Shaping a nanobody against an oxymonad peroxiredoxin

A phenylalanine on a loop, its aromatic ring available to a binding partner, marks this site on the target, putative peroxiredoxin 1 from Oxymonadida. All the structures and outcomes described here come from computer prediction, and none was measured in an experiment.

Target sequence: MALIPQTPAPPVISKAVINGTIKDFDMQAIIKKGNYFVLVFYPADFTFVCPTELRAFSEKAEDFRKLNCELAMCSTDSEHVHWKWISTPKEQGGLGPMNIPVVADRSQKICRSYGILPDDGYALRATFIIDTKNIIRHVSVNDGSVGRSVEEVLRLVEAFQYCDKHGEVCPAGWKKGKKTMKPTQDGLKEFVTEDPK

Starting nanobody: QVQLQESGGGLVQAGGSLRLSCTYSGQGVEILALGWFRQAPGKERETVATITVKTGITQYADAVKGRFTISRDNAKDTVYLEMNSLKPEDTAVYYCASGSRSEDDDHSINWGQGTQVTVSS

Folding the sequences together gives this model.
């Protein structure tokens, strides 16, 4: 069973491919520096389907960094398999270069602790948004038929950070620049009066 | 390791249909995914359609969505590409490919020799 929001994020400490080389990776160390973190699980390397989603997240890495939010991808493949896939050009069926770490979970310990590892040993297509206090704020799990939206993840990160900073609640569909309200009776009155819609 | 053989290419008029077939075989490997790629003269090879073996997840290039369908027949170790509403810009050599893993955790991408599809106006 996948972990739920308001739960501490389990440790993510392993090897990863970072900027084309295999290095030690520690998600909690990054969070302790004041970052939100988006952890994106996927089933396996050397599949032709997952690369489009992974590249989409990688292409937006800087947009997340502007929000003090870091990204990583994770599967149960080894760091050597990740390296080979990243080093293979996409016109040859590979993943190609990535702007975000690709974390190896060969032991399956990370995927099990997040509750997204079926018996076949391939991670579910799950996305976790983790705040600066190492608390899970959002979980999504897609089945195989629908790709994940990087734009929705970015929107949610902005919304959570805005509400954290201002102590306010974002209405449905909120995007940066839209009105929020305080979670009190007085805040509701202010919201309706200032933006009667 | 993995051997792939395409068939079903040919000449077809715009608006027509073709079905490509690819038989795959390999001992001591787990096939993780299969796909169809294409290469027009002077262009880089591009993804057309892909399918994961275990979960059946499919993806399509934007240019072929709604017109092409990838499917598998496990009993025949065959992957298909049904191509409908063909356009001249679909003209290319079509390649079948696999992503696979050996028991020694050696991962590879293997390619067929390709089959020509020509769509005339």
């Amino acid at each position: 069973m996948a972990l739920i929001p308001q739960t501490p994020a389990p440790p993510v400490i392993s090897k990863a491919v970072i900027n084309g080389t295999i290095k030690d990776f520690d998600m909690q160390a990054i969070i302790k520096k004041g970052n939100y973190f988006v952890l994106v699980f996927y089933p396996a390397d050397f599949t032709f389907v997952c690369p489009t989603e992974l590249r989409a997240f990688s292409e937006k890495a800087e947009d997340f960094r502007k929000l003090n939010c870091e990204l990583a991808m994770c599967s149960t493949d080894s760091e050597h398999v990740h390296w080979k896939w990243i080093s293979t050009p996409k016109e040859q069926g590979g993943l190609g270069p990535m702007n975000i770490p690709v974390v190896a979970d060969r032991s399956q310990k990370i995927c099990r602790s997040y509750g997204i590892l079926p018996d076949d040993g391939y991670a579910l297509r799950a996305t976790f948004i983790i705040d600066t206090k190492n608390i899970i704020r959002h979980v999504s799990v897609n089945d195989g038929s629908v790709g994940r939206s990087v734009e929705e993840v970015l929107r949610l990160v902005e919304a959570f950070q805005y509400c954290d900073k201002h102590g306010e609640v974002c209405p449905a569909g909120w995007k940066k620049g839209k009105k929020t309200m305080k979670p009190t009776q007085d805040g509701l009155k202010e919201f309706v009066t200032e933006d009667p819609k | 390791q993995v051997q792939l053989q395409e068939s079903g290419g040919g000449l077809v008029q715009a608006g027509g249909s073709l079905r490509l077939s690819c038989t795959y075989s390999g001992q001591g490997v787990e096939i993780l995914a299969l796909g169809w790629f294409r290469q027009a003269p002077g262009k880089e090879r591009e993804t057309v359609a892909t399918i994961t073996v275990k979960t059946g997840i499919t993806q399509y290039a934007d240019a072929v969505k709604g017109r092409f369908t990838i499917s598998r027949d496990n009993a025949k170790d065959t992957v298909y590409l049904e191509m409908n509403s063909l356009k001249p810009e679909d003209t290319a050599v079509y390649y079948c490919a696999s992503g696979s893993r050996s028991e020694d955790d050696d991962h590879s991408i293997n390619w067929g020799q390709g089959t020509q599809v020509t769509v005339s106006s």

Numbering runs sequentially along each chain and follows no antibody scheme. The phenylalanine is target F48, and the binder initially meets it with A33, F37, T50, A97 and I109. Each round makes one or two swaps in the binder and compares the result with the baseline, the best design so far.

Problem 1. Binder H107, in CDR3, rests against target F46 and V81 and makes a backbone hydrogen bond to target K84. What does H to L at position 107 do?

Solution. Predicted affinity decreases, so histidine stays. Leucine keeps those contacts, but among several changes elsewhere, binder D106 loses its salt bridge to target K84. Histidine may help position its neighbour.

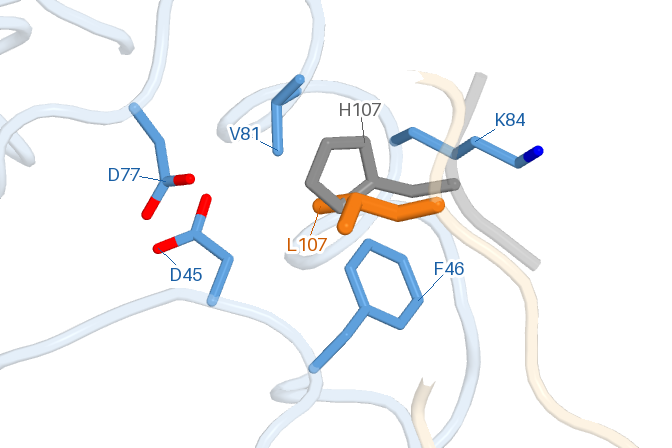
H to L at position 107, with the old side chain gray, the new one orange, and target residues including F46, V81 and K84 blue. These views use one predicted model apiece and draw its polar contacts as dashes; the text goes by what most predictions agree on, which may be fewer bonds.

Problem 2. Binder G99, in CDR3, grazes target F46 and F48. How does G to L at position 99 fare?

Solution. Predicted binding is far weaker, and the swap is dropped. The binder can no longer be placed reliably. Possibly leucine has no room beside the rings, or the loop needs glycine's flexibility.

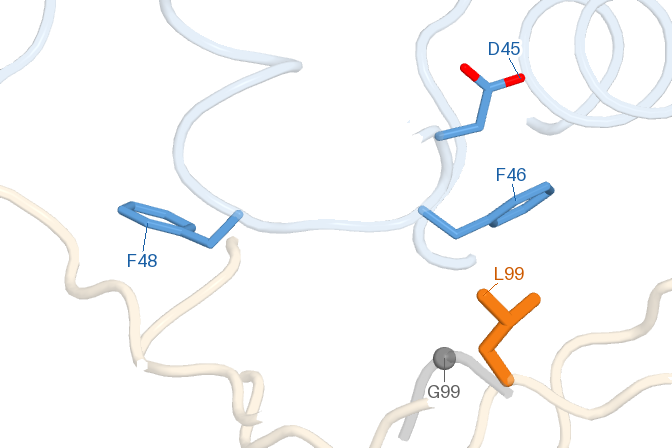
G to L at position 99, near target D45, F46 and F48.

Problem 3. Binder A33 in CDR1 lies against target T47 and F48, while binder I51 in CDR2 skims target V49. What follows from A to F at position 33 with I to W at position 51?

Solution. Predicted affinity decreases sharply, and the baseline stands. No dependable binding arrangement emerges. Added bulk is a plausible cause, though either swap could be responsible.

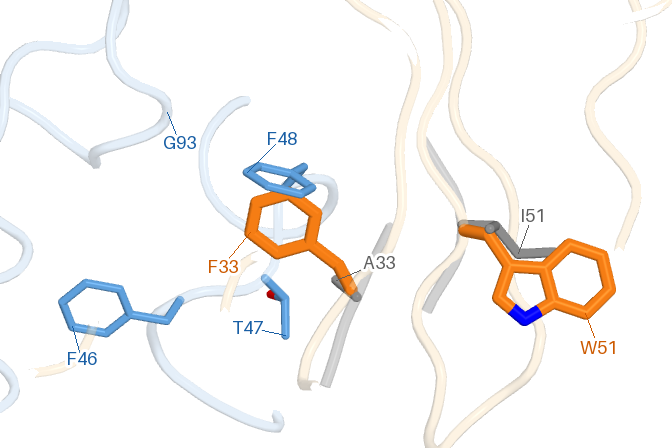
A to F at position 33 and I to W at position 51, overlaid on the earlier pose beside target F46, T47 and F48.

Problem 4. Binder A97, at the base of CDR3, touches target F48. What happens with A to I at position 97?

Solution. Predicted affinity increases, and I97 joins the baseline. Isoleucine also contacts target F48, while binder F37 trades that ring for target G93. The larger hydrophobic side chain probably fills space that alanine leaves empty.

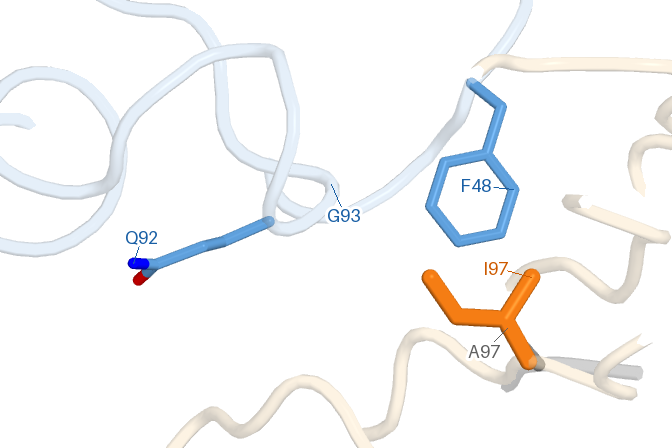
A to I at position 97, with target F48, Q92 and G93.

Problem 5. Binder I57 in CDR2 sits against target V49, G144 and S145, and binder S100 in CDR3 brushes target F46. What is the effect of I to D at position 57 with S to P at position 100?

Solution. The pair makes predicted binding much weaker and is discarded. The modelled complex is too uncertain to read. Aspartate may put a charge against a nonpolar patch, or proline may distort CDR3.

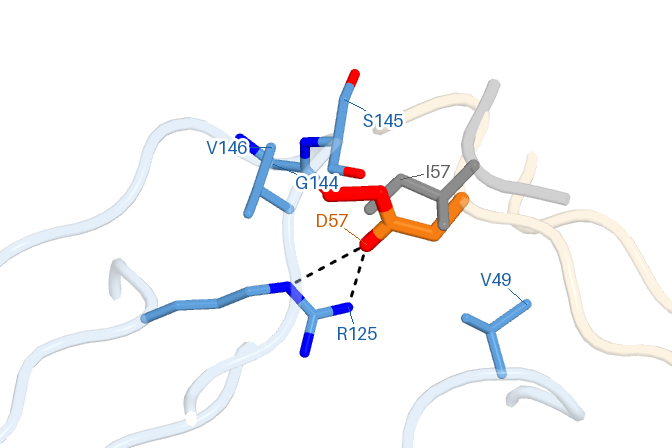
I to D at position 57, near target V49, G144 and S145.

Problem 6. Binder S98, in CDR3, has only marginal contact with target F48. What does S to Y at position 98 bring?

Solution. There is a large decrease in predicted affinity, so serine remains. Tyrosine engages the ring no better, and the binder shifts, losing contacts with target Y122 and the salt bridge to target K84. The bulk seems to disturb how the binder sits.

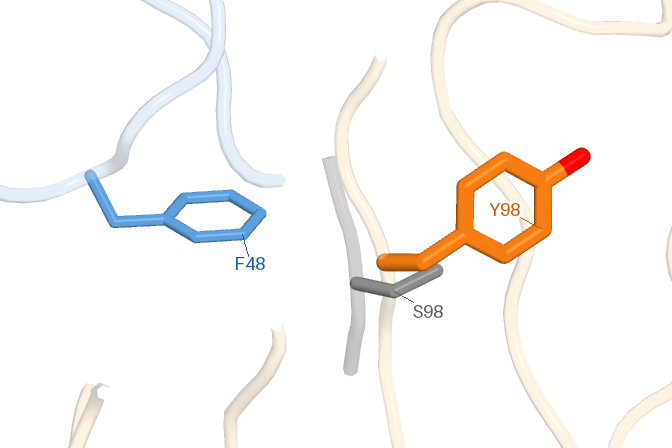
S to Y at position 98, beside target F48.

Problem 7. Binder K54, in CDR2, lies against target D120 and Y122 and forms a salt bridge with the aspartate. How does K to R at position 54 compare?

Solution. Predicted binding is stronger, and R54 is carried forward. The salt bridge and the tyrosine contact both persist, so no new contact explains the gain. Arginine's flat, charged end may better suit a carboxylate next to an aromatic ring.

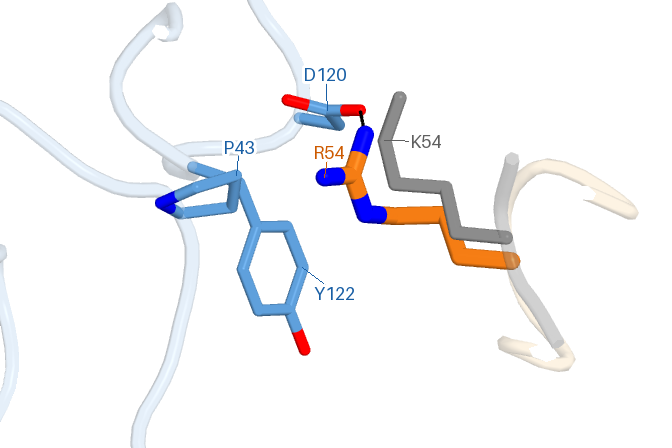
K to R at position 54, with target P43, D120 and Y122.

Problem 8. Binder G35 in CDR1 scarcely reaches target F48, and binder R101 in CDR3 hydrogen bonds to target Y122. What comes of G to A at position 35 with R to K at position 101?

Solution. Predicted affinity increases, and the baseline takes both swaps. Alanine now presses against target F48, while lysine gives up the hydrogen bond. The added methyl group is a likely source of the gain, but neither swap is tested alone.

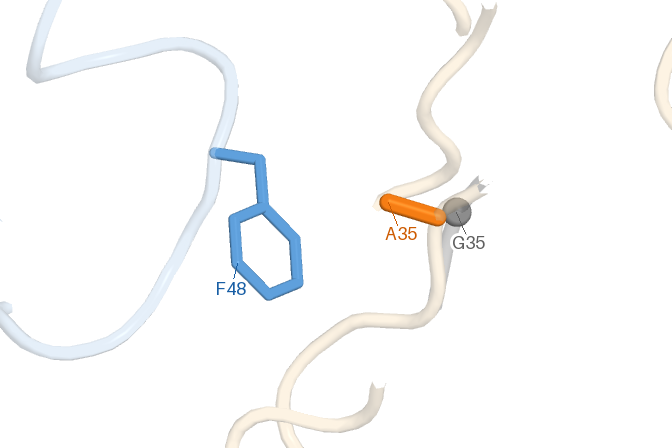
G to A at position 35, beside target F48.

Problem 9. Binder D105, in CDR3, forms a salt bridge with target R106. What does D to E at position 105 do?

Solution. Predicted affinity is essentially unchanged, and the baseline keeps aspartate. Glutamate preserves the bridge, hydrogen bonds to target S78 and touches target V81. The cost of ordering a longer side chain may offset these additions.

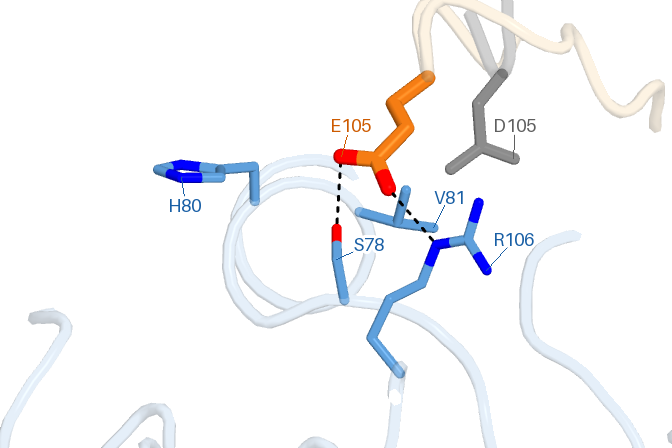
D to E at position 105, with target S78, V81 and R106.

Problem 10. Binder L32 in CDR1 now lightly brushes target D45, F46, T47 and Y122, and binder S98 grazes target F48. How do L to M at position 32 and S to M at position 98 fare together?

Solution. Predicted binding is far weaker, and neither is kept. M32 settles against target Y122, but M98 adds no contact and binder I109 loses target F48. Given round 6, bulk at position 98 is a reasonable suspect.

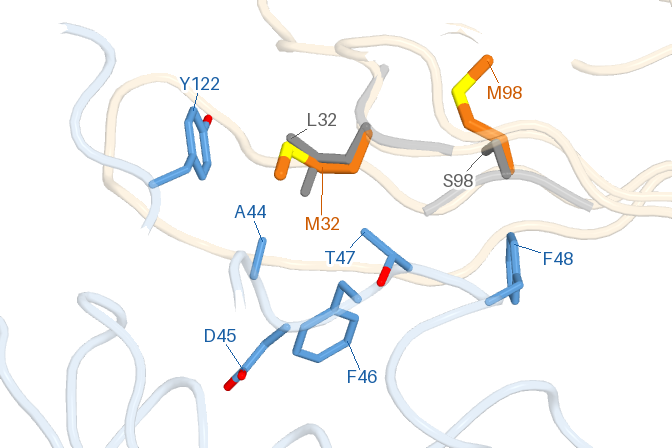
L to M at position 32 and S to M at position 98, near target F46, F48 and Y122.

Problem 11. Binder S98 and G99 both skim target F48, and the glycine also skims target F46. What results from S to Y at position 98 with G to A at position 99?

Solution. Predicted affinity decreases steeply, leaving the baseline as it is. There is no trustworthy structure to inspect. The tyrosine is already costly alone and may be enough to explain the loss.

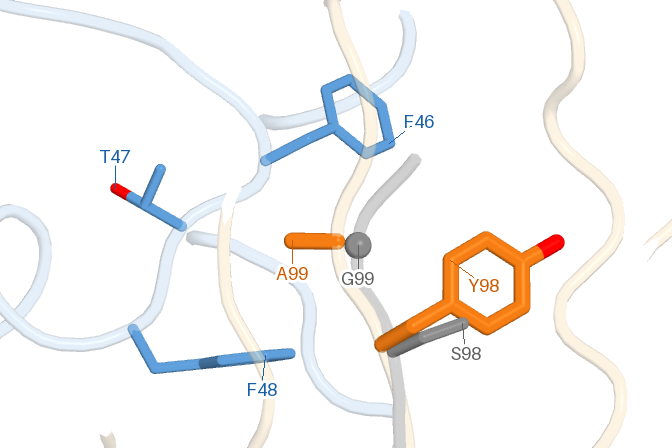
S to Y at position 98 and G to A at position 99, overlaid on the earlier pose with target F46, T47 and F48.

Problem 12. Binder S102 in CDR3 has no lasting contact with the target, whereas binder H107 meets target F46, V81 and K84. What about S to D at position 102 with H to K at position 107?

Solution. Predicted binding is weaker, so both are set aside. Lysine keeps histidine's contacts and adds a salt bridge to target D77 and a hydrogen bond to the backbone of target D45, while binder D102 stays unengaged. The contacts do not explain the loss, although stripping water from lysine may be costly.

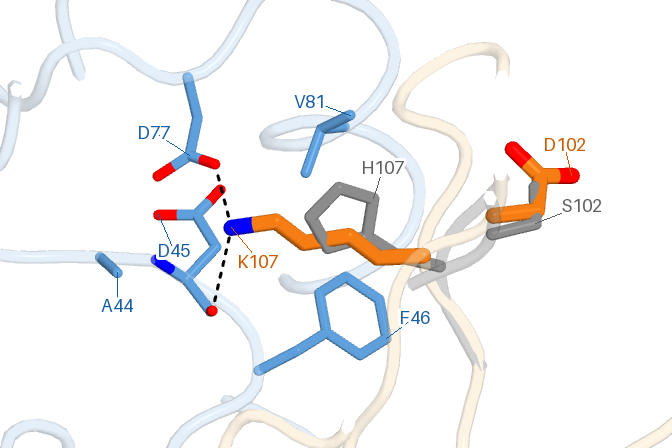
S to D at position 102 and H to K at position 107, with target D45, F46, D77 and V81.

Problem 13. In CDR3, binder S108 grazes target F46, and binder I109 nestles against target F46, F48 and G93. What follows from S to G at position 108 with I to Y at position 109?

Solution. Predicted affinity decreases greatly, and the baseline holds. Tyrosine keeps those partners, reaches target W85 and G94 and makes new hydrogen bonds, while binder W111 loses its bond to the backbone of target Q92. The mostly richer contacts leave the drop unexplained. Strain around the ring or a looser loop could contribute.

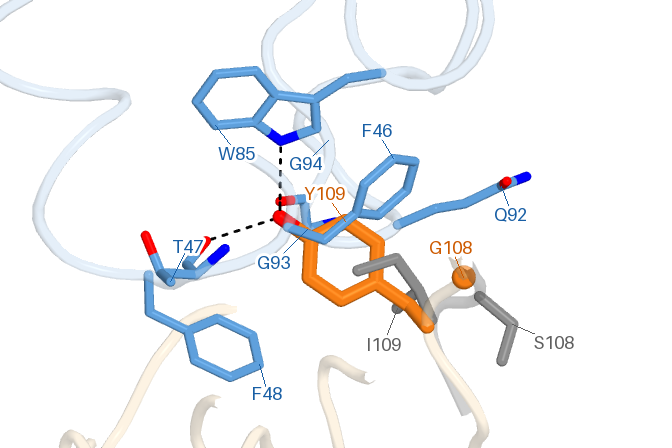
S to G at position 108 and I to Y at position 109, near target F46, F48, W85 and G93.

Problem 14. Binder A35 touches target F48, and binder D105 pairs with target R106. What is the effect of A to Q at position 35 with D to Y at position 105?

Solution. Much weaker predicted binding rules out the pair, and the binder's placement becomes uncertain. Glutamine may be too large and polar beside the ring, and tyrosine lacks the charge for a salt bridge.

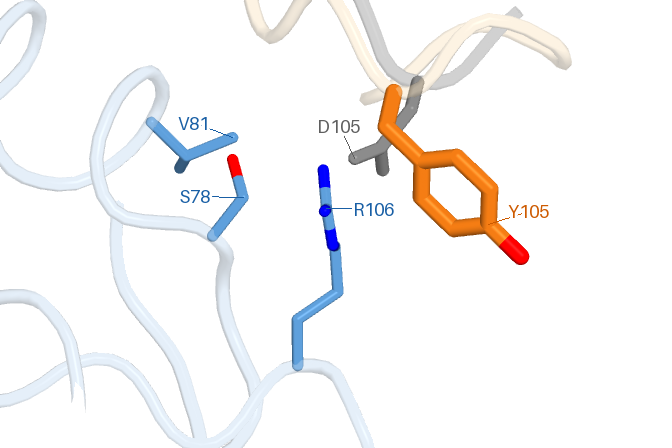
D to Y at position 105, with target S78, V81 and R106.

Problem 15. In CDR1, binder L32 loosely borders target D45, F46, T47 and Y122, and binder L34 just reaches target F48. How do L to V at position 32 and L to I at position 34 compare with the baseline?

Solution. Predicted binding is far weaker, so both leucines stay. Valine no longer reaches target Y122, but the contacts change too little to account for the result. Branching close to the backbone may alter the shape of CDR1.

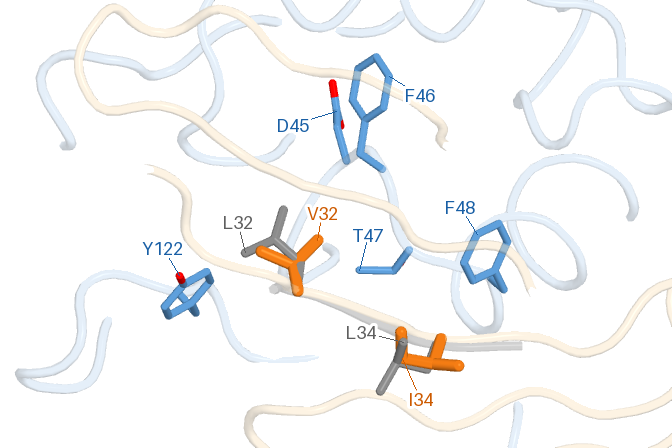
L to V at position 32 and L to I at position 34, beside target F46, F48 and Y122.

Problem 16. Binder A33 contacts target T47 and F48, and binder L34 lies at the fringe of that ring. What happens with A to L at position 33 and L to R at position 34?

Solution. Predicted affinity decreases sharply, and neither swap survives. No reliable complex is found. Leucine may crowd the target loop, and arginine may put a charge where the side chain usually faces the nanobody's core.

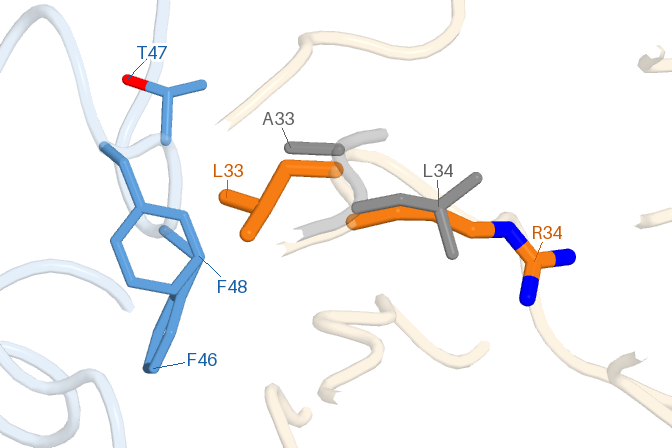
A to L at position 33 and L to R at position 34, with target F46, T47 and F48.

Problem 17. Binder L32 makes glancing contact with target D45, F46, T47 and Y122, as binder S108 does with target F46. What comes of L to F at position 32 with S to R at position 108?

Solution. Predicted binding is weaker, and the baseline is retained. Phenylalanine lies against target F46 and T47, but arginine lands near the positive charge of target K84. Repulsion may outweigh any benefit from the ring.

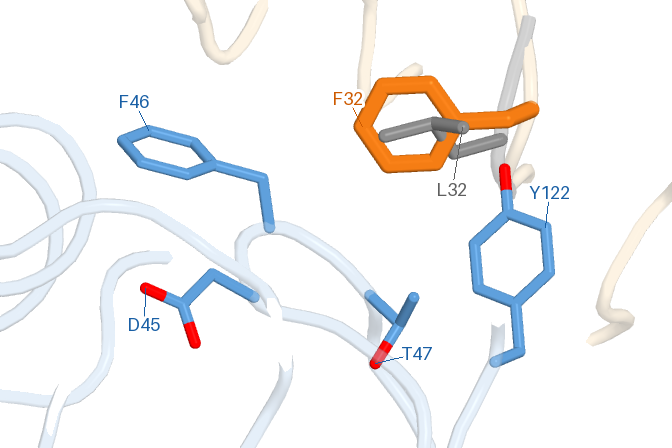
L to F at position 32, near target D45, F46, T47 and Y122.

Problem 18. Binder R54 engages target D120 and Y122, and binder H107 engages target F46, V81 and K84. What do R to L at position 54 and H to K at position 107 do together?

Solution. The decrease in predicted affinity is large, and both are rejected. Leucine hardly reaches arginine's partners, lysine holds no steady contact, and the salt bridges to target D120 and R106 disappear. Loosening CDR2 and CDR3 at once probably unsettles the whole interface.

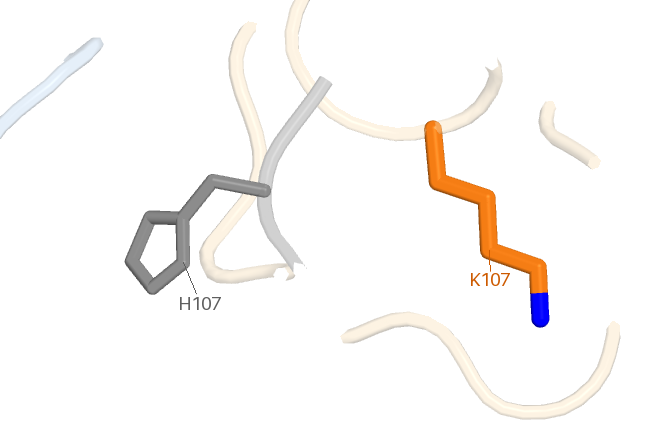
H to K at position 107, with the old binder overlaid on the new pose and no target residue near enough to draw.

The best design is the baseline from round 8, which carries G to A at position 35, K to R at position 54, A to I at position 97 and R to K at position 101. Its predicted binding is far stronger than that of the start, and its interface is modelled with confidence.

Final nanobody: QVQLQESGGGLVQAGGSLRLSCTYSGQGVEILALAWFRQAPGKERETVATITVRTGITQYADAVKGRFTISRDNAKDTVYLEMNSLKPEDTAVYYCISGSKSEDDDHSINWGQGTQVTVSS

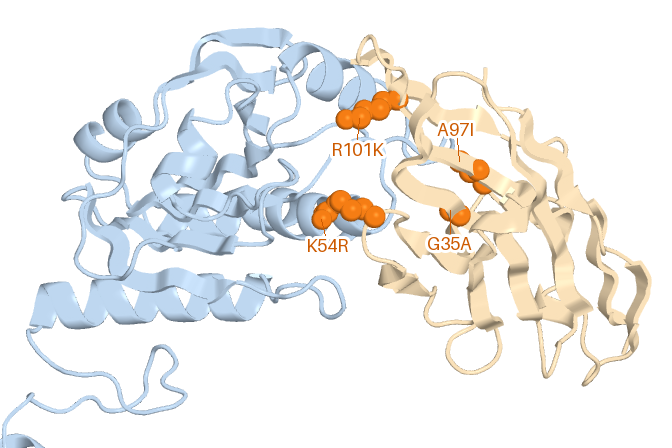
The whole final complex, with the target pale blue, the binder pale orange and the side chains that differ from the start as orange spheres.

The predictions favor a closely fitted, largely nonpolar pocket around target F48: small alanines at binder positions 33 and 35, isoleucines at 97 and 109, and T50 alongside. Binder H107 and I109 cover target F46, with histidine preferred to leucine at 107. Around this centre, binder I57 meets target G144 and S145, binder Q59 meets target V49, and the binder's framework residues F37 and W111 meet target G93 and Q92.

At the rim, the predictions favor complementary charges: arginine at binder position 54 for target D120, either aspartate or glutamate at 105 for target R106, and aspartate at 106 for target K84. They disfavor bulk at binder positions 98 and 99. Paired swaps suggest, less firmly, keeping the leucines at 32 and 34 and avoiding large residues at 33 and 35, a negative charge at 57, a positive charge at 107 or 108, and tyrosine at 109. Extra contacts alone do not ensure stronger predicted binding, which here comes from modest changes that preserve the existing fit.